Q: What is the target, and where does the binder sit?

A: It is a zinc finger DksA/TraR C4-type domain-containing protein from Verrucomicrobiota, or possibly one domain of it. The binder, a nanobody, is modelled against a largely helical site that mixes hydrophobic and charged side chains. All structures and binding effects here are computed, and none is measured.

Q: Here is the target: MDASQIKALKEKVQAMLKELEAELHASAGDEAVVTLDTSIGRLSRMDAMQQQQMALELKRRKEQYRLRLENALKRIDQGTYGRCGRCKGLITAERLEIQPDAVLCVRCAAPKYR

And here is the starting nanobody: EVQLVESGGGLVKPGGSLRLSCAASGFFFSLYTMAWFRQAPGKEREFVSAIYALGSTEYADSVKGRFTISRDNAKNSLYLQMNSLRAEDTAVYYCAAQFGGGDLNDMSFWGQGTLVTVSS

The predicted pose of the binder on its target:
């Protein structure tokens, strides 16, 4: 990635991070409401537990993504953005425009069994 | 509650056009990868097109140049403009969403589908 591509991506990542922070703040009570109110009916109790687990997992993914986006911004500022953390090769611009939080190239990130 | 509701399907002659819409609610639409999949009778569901949160798009080879995916984050809506329709495009079309990721093999949310029939 050249410097102009990195600058444009930095601005997009900053905007994504702002939106993600707003979503995490706005939804802070939603998983708590599901957690606290499980008395909607006995046939619905299993569905409520499943919804709670899905909401908790989604919250973890959003929080992890926030940290990864913050790390991407740090790597841009440090001049190390776009370098694979394992093989030190370049991560493609195409990959970074899809996954701006990527720290490994496609080869090093691939599941070893697929 | 997350909901994806497709619309715009119907019967159209070969060479015709349709525009599919997907209305989304219950999540911050702008942060999600959005995609269209389709399933013809008796076949596996297949990827059609995706638009990532940062705006990059992807198309299956079979639809490239004929279909255009777009999104309107202000309206929480996903679109698929389908031109030069062929009989093999006949399928139920599904809207799908996934938070943050580029992995189109594990979409988290799905619509109920809208039927597109391309027939003489």
């Amino acid at each position: 990635m050249d410097a102009s591509q990195i600058k444009a991506l930095k601005e997009k990542v900053q905007a994504m991070l702002k939106e993600l922070e707003a979503e995490l703040h706005a939804s802070a009570g939603d998983e708590a409401v599901v957690t606290l109110d499980t008395s909607i009916g006995r046939l619905s109790r299993m569905d409520a537990m499943q919804q709670q687990q899905m909401a908790l997992e989604l919250k973890r993914r959003k929080e992890q993504y926030r940290l990864r986006l913050e790390n991407a911004l740090k790597r841009i500022d440090q001049g190390t953005y776009g370098r694979c953390g394992r093989c030190k090769g370049l991560i493609t611009a195409e990959r970074l425009e899809i996954q701006p939080d990527a720290v490994l190239c496609v080869r090093c990130a691939a599941p070893k069994y697929r | 509650e997350v909901q994806l509701v497709e619309s715009g399907g119907g019967l159209v002659k070969p060479g015709g056009s349709l525009r599919l819409s997907c209305a989304a609610s219950g999540f911050f639409f702008s942060l999600y990868t959005m995609a269209w999949f389709r399933q013809a009778p008796g076949k596996e569901r297949e990827f059609v097109s995706a638009i990532y949160a940062l705006g990059s798009t992807e198309y299956a080879d079979s639809v490239k140049g004929r279909f255009t995916i777009s999104r309107d984050n202000a309206k929480n809506s996903l679109y698929l403009q389908m031109n030069s329709l062929r009989a093999e495009d006949t399928a139920v079309y599904y809207c799908a969403a996934q938070f943050g990721g580029g992995d189109l093999n594990d979409m988290s949310f799905w619509g109920q589908g809208t039927l597109v029939t391309v027939s003489s």

Numbering runs sequentially along each chain, without an antibody scheme. In the first round, what does p.Phe99Gln in CDR3 do?

A: It is predicted to diminish binding greatly. The binder's Phe99 lies against target Leu20, Leu58, Arg61, Lys62 and Tyr65, while the glutamine variant has no reliable placement. A polar amide probably cannot replace a ring among these hydrophobic groups and long side-chain stems.

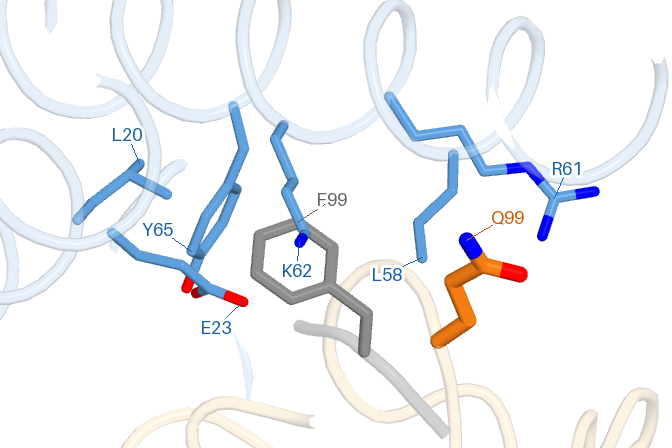
The p.Phe99Gln variant is laid onto the earlier pose, with the old side chain gray, the new one orange, and target residues including Leu20, Leu58 and Tyr65 blue. Dashes in these pictures mark polar contacts in a single prediction; only those that persist from model to model count as bonds in the text.

Q: What about p.Ser30Arg in CDR1?

A: It comes out behind in the prediction. Serine only grazes target Glu19. Arginine could in principle pair with that acid, but its modelled position is uncertain, so the contacts leave the loss unexplained.

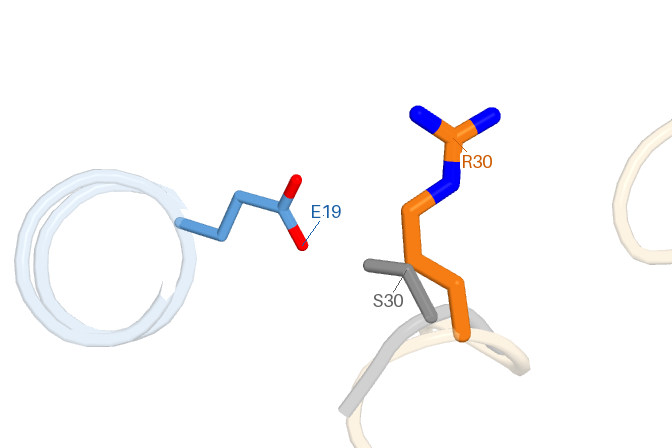
The substitution p.Ser30Arg is shown beside target Glu19.

Q: How does p.Ser56Phe in CDR2 fare?

A: Predicted binding is about the same. Serine skims target Glu97 and Ile98, whereas phenylalanine rests on Glu94 and Ile98, and binder Asp106 gains a salt bridge to target Arg61. The added contact brings no clear benefit, so the start remains the incumbent.

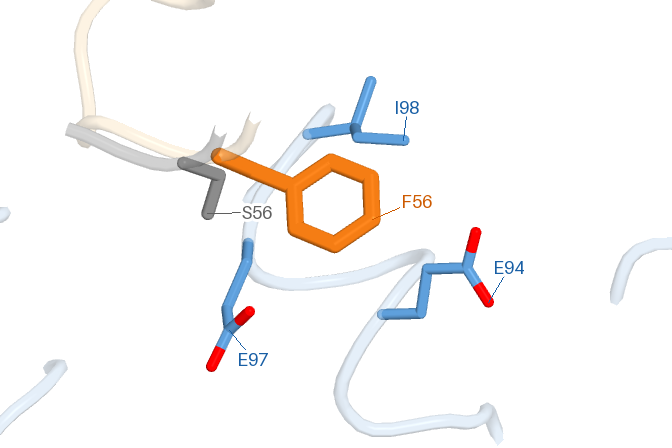
Target Glu94, Glu97 and Ile98 appear with p.Ser56Phe.

Q: And p.Tyr32Lys in CDR1?

A: That is a poorer predicted binder. Tyrosine lightly touches target Glu23, Leu58 and Lys62, and no dependable pose emerges with lysine. The ring may help shape the binder's loops more than its sparse contacts suggest.

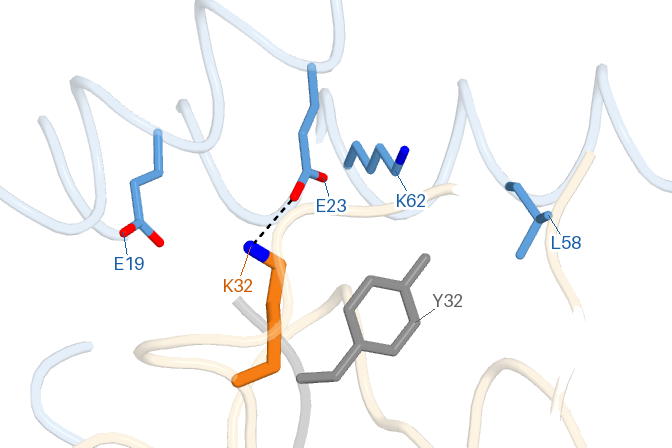
The substitution p.Tyr32Lys is drawn with target Glu19, Glu23, Leu58 and Lys62.

Q: What does p.Tyr32Ala do at that position?

A: It also comes out behind in the prediction. Alanine removes the ring bordering target Leu58 and Lys62, and the variant cannot be placed with confidence. Since alanine is neutral, losing tyrosine seems a likelier shared cause than lysine's charge.

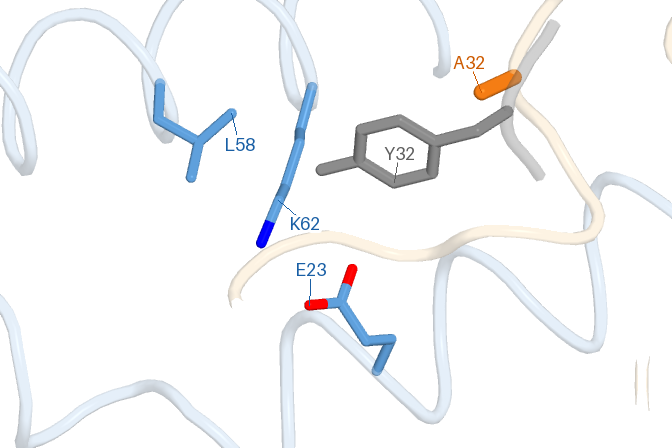
Target Glu23, Leu58 and Lys62 accompany p.Tyr32Ala.

Q: How about p.Phe28Thr, also in CDR1?

A: It is predicted to boost binding, and this variant becomes the incumbent. Phenylalanine leans on target Ala22 and Glu23, while threonine forms a hydrogen bond to Glu23. A small hydroxyl-bearing side chain plausibly suits that carboxylate better than a large nonpolar ring.

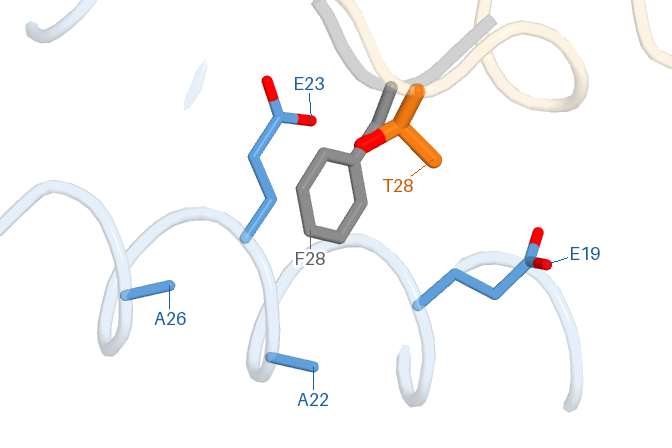
The substitution p.Phe28Thr appears with target Glu19, Ala22, Glu23 and Ala26.

Q: With Thr28 in place, what comes of p.Asp106Leu in CDR3?

A: The prediction is essentially level, and the substitution is not kept. The incumbent's Asp106 forms a salt bridge with target Arg61, whereas leucine finds no lasting partner. This particular bridge appears dispensable, perhaps because water competes for exposed charges.

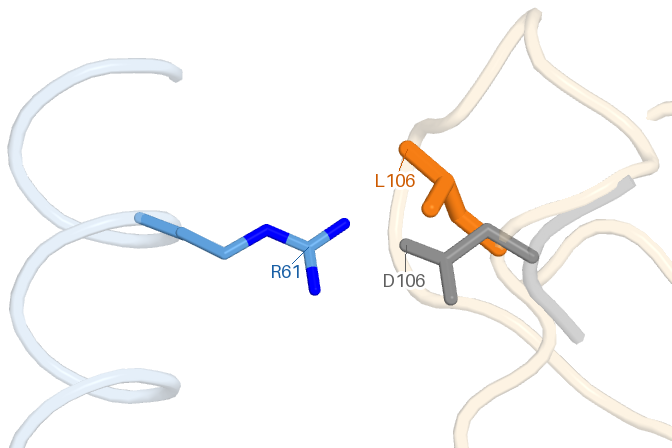
Target Arg61 is shown with p.Asp106Leu.

Q: What happens with p.Gln98Glu in CDR3?

A: Predicted binding hardly changes, so the incumbent stays. The binder's glutamine brushes target Arg61, and glutamate turns that into a salt bridge. The attraction may be offset by the cost of stripping water from the charges.

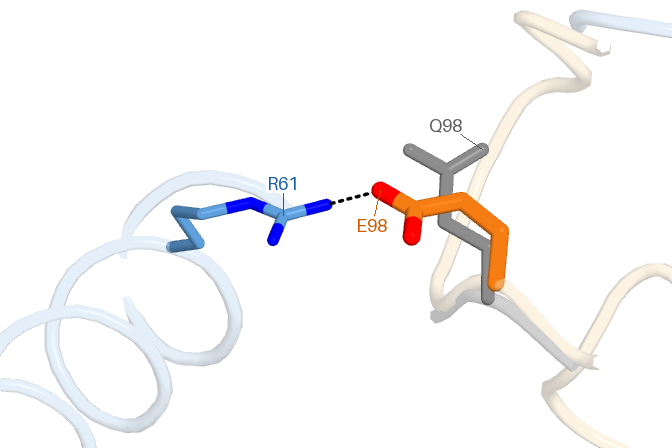
The substitution p.Gln98Glu is drawn beside target Arg61.

Q: And p.Gly101Ala in the same loop?

A: It comes out ahead in the prediction and joins Thr28 in the incumbent. Glycine has no consistent contact, but alanine nestles against target Ile98 and makes a backbone hydrogen bond to target Gln99. Its methyl group probably supplies hydrophobic contact while steadying a flexible loop.

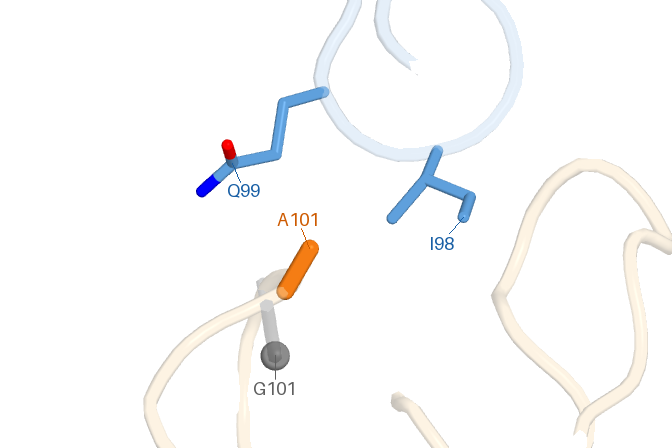
Target Ile98 and Gln99 appear alongside p.Gly101Ala.

Q: How does p.Ser56Leu in CDR2 compare with that design?

A: It is a poorer predicted binder. Serine now sits against target Ile98, and leucine does the same, but binder Ala101 loses its backbone hydrogen bond to target Gln99. Leucine may disturb the neighboring fit. Bulk alone is a doubtful explanation, since phenylalanine is tolerated here in the starting design.

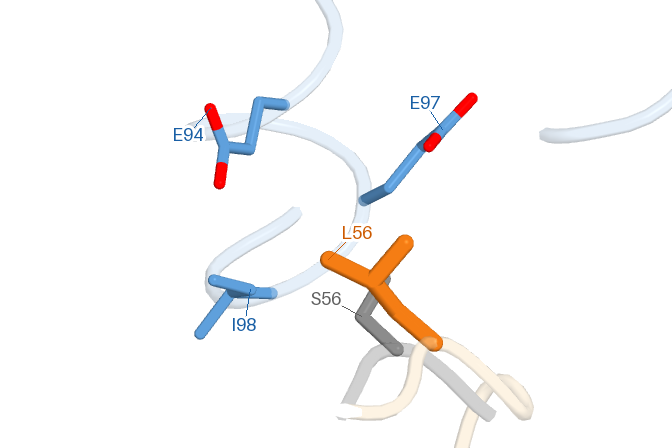
The substitution p.Ser56Leu is shown with target Glu94, Glu97 and Ile98.

Q: What is the effect of p.Phe99Ser in CDR3?

A: It falls far behind in the prediction. The incumbent's ring contacts target Leu20, Leu58, Lys62 and Tyr65, and serine yields no trustworthy arrangement. It is presumably too small and polar to cover that patch.

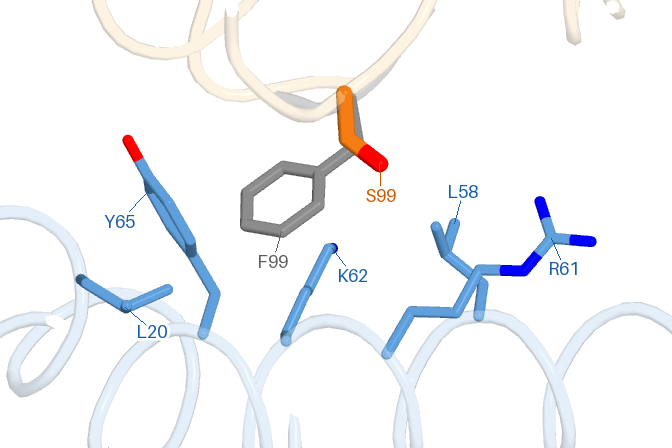
The p.Phe99Ser variant is overlaid on the earlier pose with target Leu20, Leu58, Arg61, Lys62 and Tyr65.

Q: What about p.Tyr32Met in CDR1?

A: This is predicted to diminish binding sharply. Tyrosine makes only glancing contact with target Leu58 and Lys62, yet the methionine variant has no well-defined pose. Charged, small and flexible hydrophobic replacements all lose ground, which suggests a structural role for tyrosine.

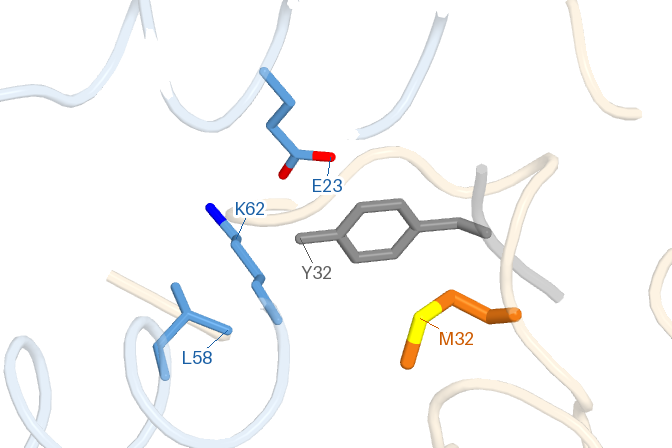
Target Glu23, Leu58 and Lys62 are drawn with p.Tyr32Met.

Q: How does p.Phe99Glu in CDR3 turn out?

A: It is a much poorer predicted binder. The ring's fit against target Leu20, Leu58, Lys62 and Tyr65 gives way to an uncertain placement. As with glutamine and serine, lost nonpolar surface is the likely cause, and nearby positive charges apparently do not compensate.

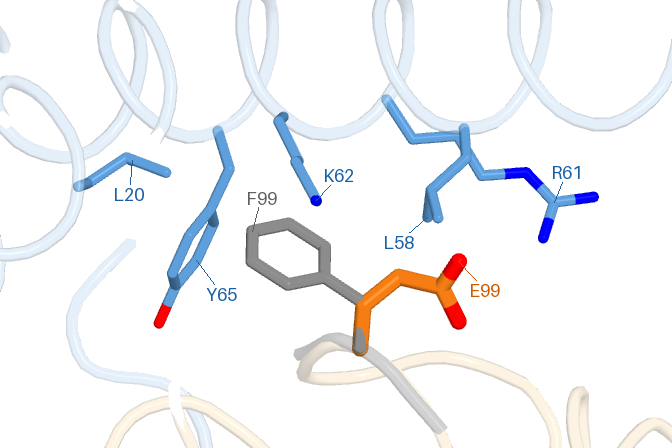
The p.Phe99Glu variant is superimposed on the earlier pose beside target Leu20, Leu58, Arg61, Lys62 and Tyr65.

Q: And p.Phe109Tyr, further along CDR3?

A: It roughly ties with the incumbent in the prediction and is not kept. Either ring just reaches target Leu58. Binder Ala101 loses its hydrogen bond to target Gln99 here too, so that loss alone may not explain the p.Ser56Leu result.

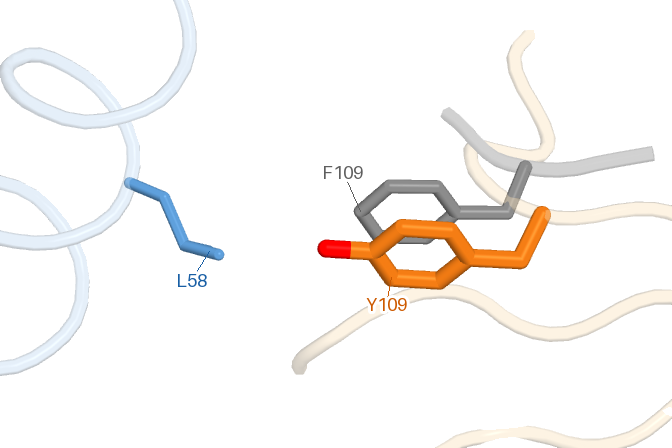
The substitution p.Phe109Tyr appears beside target Leu58.

Q: What does p.Leu54Trp in CDR2 do?

A: It comes out far behind in the prediction. Leucine fits against target Lys12, Met16 and Pro100, while the tryptophan variant cannot be positioned reliably. The large indole may be unable to match a surface that suits leucine's shape.

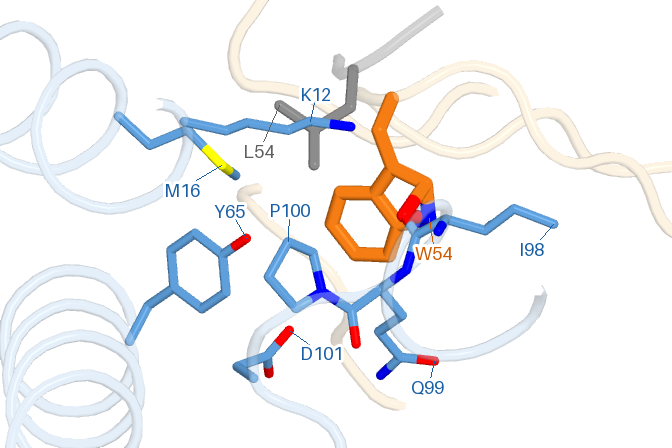
Target residues including Lys12, Met16, Ile98 and Pro100 are shown with p.Leu54Trp.

Q: What about p.Leu54Val?

A: This too is a far poorer predicted binder. Valine keeps target Met16, trades Pro100 for Ile98 and makes a backbone hydrogen bond to Lys12. Binder Ser56 gains a hydrogen bond to the backbone of target Glu97, but binder Ala101 loses its contacts with target Ile98 and Gln99. The shorter side chain seems to shift the fit at CDR3's expense.

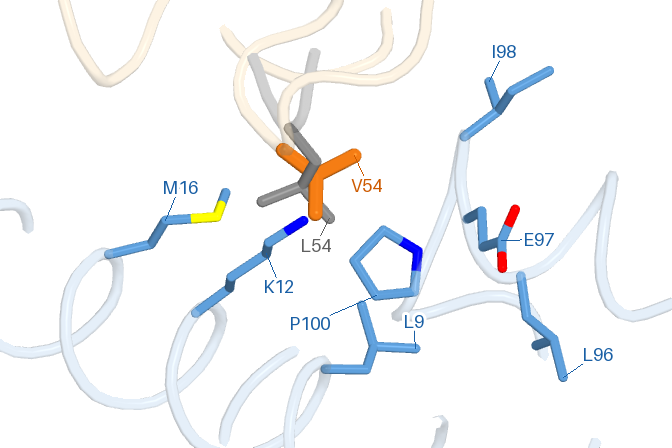
The substitution p.Leu54Val is drawn with target residues including Lys12, Met16, Glu97, Ile98 and Pro100.

Q: How does p.Ser108Asp in CDR3 fare?

A: It is a better predicted binder, so the incumbent now carries Thr28, Ala101 and Asp108. Serine scarcely meets target Arg61, whereas aspartate forms a salt bridge with it. Binder Phe99 adds a backbone hydrogen bond to that arginine, and binder Phe109 settles onto target Leu58. These accompanying contacts may explain why this bridge helps when the one from p.Gln98Glu does not.

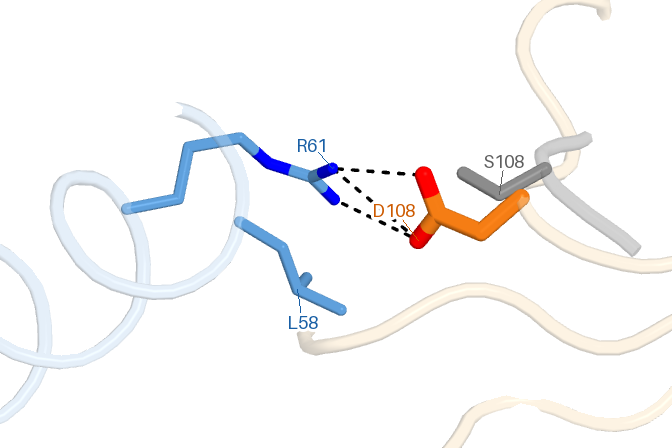
Target Leu58 and Arg61 accompany p.Ser108Asp.

Q: On that background, what comes of p.Leu31Phe in CDR1?

A: It is predicted to diminish binding greatly. Leucine lies against target Met16, Glu19 and Leu20, and phenylalanine exchanges Met16 for Glu23. Binder Phe99 also loses its hydrogen bond to target Arg61, and binder Phe109 its packing against target Leu58. The bigger ring probably unsettles the wider interface.

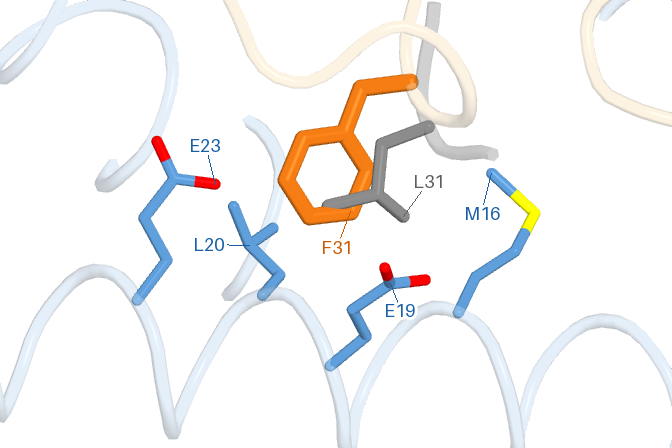
The substitution p.Leu31Phe is shown with target Met16, Glu19, Leu20 and Glu23.

Q: What does p.Leu54Val in CDR2 do with Asp108 present?

A: It again comes out far behind in the prediction. Valine retains leucine's contacts with target Met16, Glu97 and Pro100, but a backbone hydrogen bond replaces the packing against Lys12. Binder Ser56 bonds to the backbone of target Glu97, while binder Phe109 loses its hold on target Leu58. In both valine rounds, extra hydrogen bonds seem unable to make up for leucine's reach and shape.

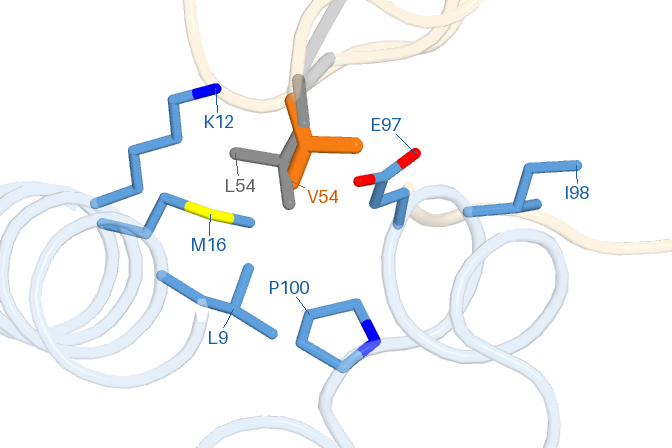
Target residues including Lys12, Met16, Glu97 and Pro100 appear with p.Leu54Val.

Q: Which design ranks highest overall?

A: The one carrying p.Phe28Thr + p.Gly101Ala + p.Ser108Asp. It is a far better predicted binder than the start, and its interface is modelled with confidence.

Its sequence is: EVQLVESGGGLVKPGGSLRLSCAASGFTFSLYTMAWFRQAPGKEREFVSAIYALGSTEYADSVKGRFTISRDNAKNSLYLQMNSLRAEDTAVYYCAAQFGAGDLNDMDFWGQGTLVTVSS

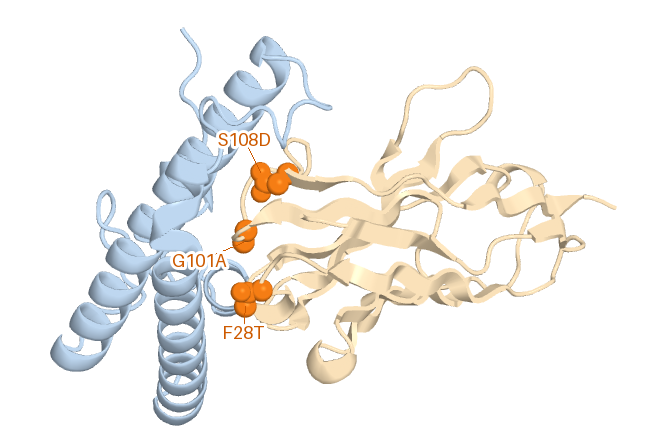
The whole final complex shows the target in pale blue and the binder in pale orange, with side chains that differ from the start as orange spheres.

Q: What does this target want from a binder?

A: The predictions favor closely fitted hydrophobic anchors: aromatic Phe99 against target Leu20, Leu58, Lys62 and Tyr65, Leu31 against target Met16, Glu19 and Leu20, and Leu54 against target Lys12, Met16, Glu97 and Pro100. The binder's small Ala101 joins its Tyr52 and Ser56 around target Ile98.

Around these anchors, they favor well-placed polar partners. Binder Thr28 and Ser30 form hydrogen bonds to target Glu23 and Glu19 respectively, and the acidic Asp108 pairs with target Arg61 while its neighbor Phe109 meets target Leu58.

On the binder, they argue against polar replacements for Phe99, a ring at 31, a bulkier or shorter side chain at 54, arginine at 30, leucine at 56, and giving up Tyr32 despite its light contact. An added salt bridge or hydrogen bond appears worthwhile only when the surrounding packing holds.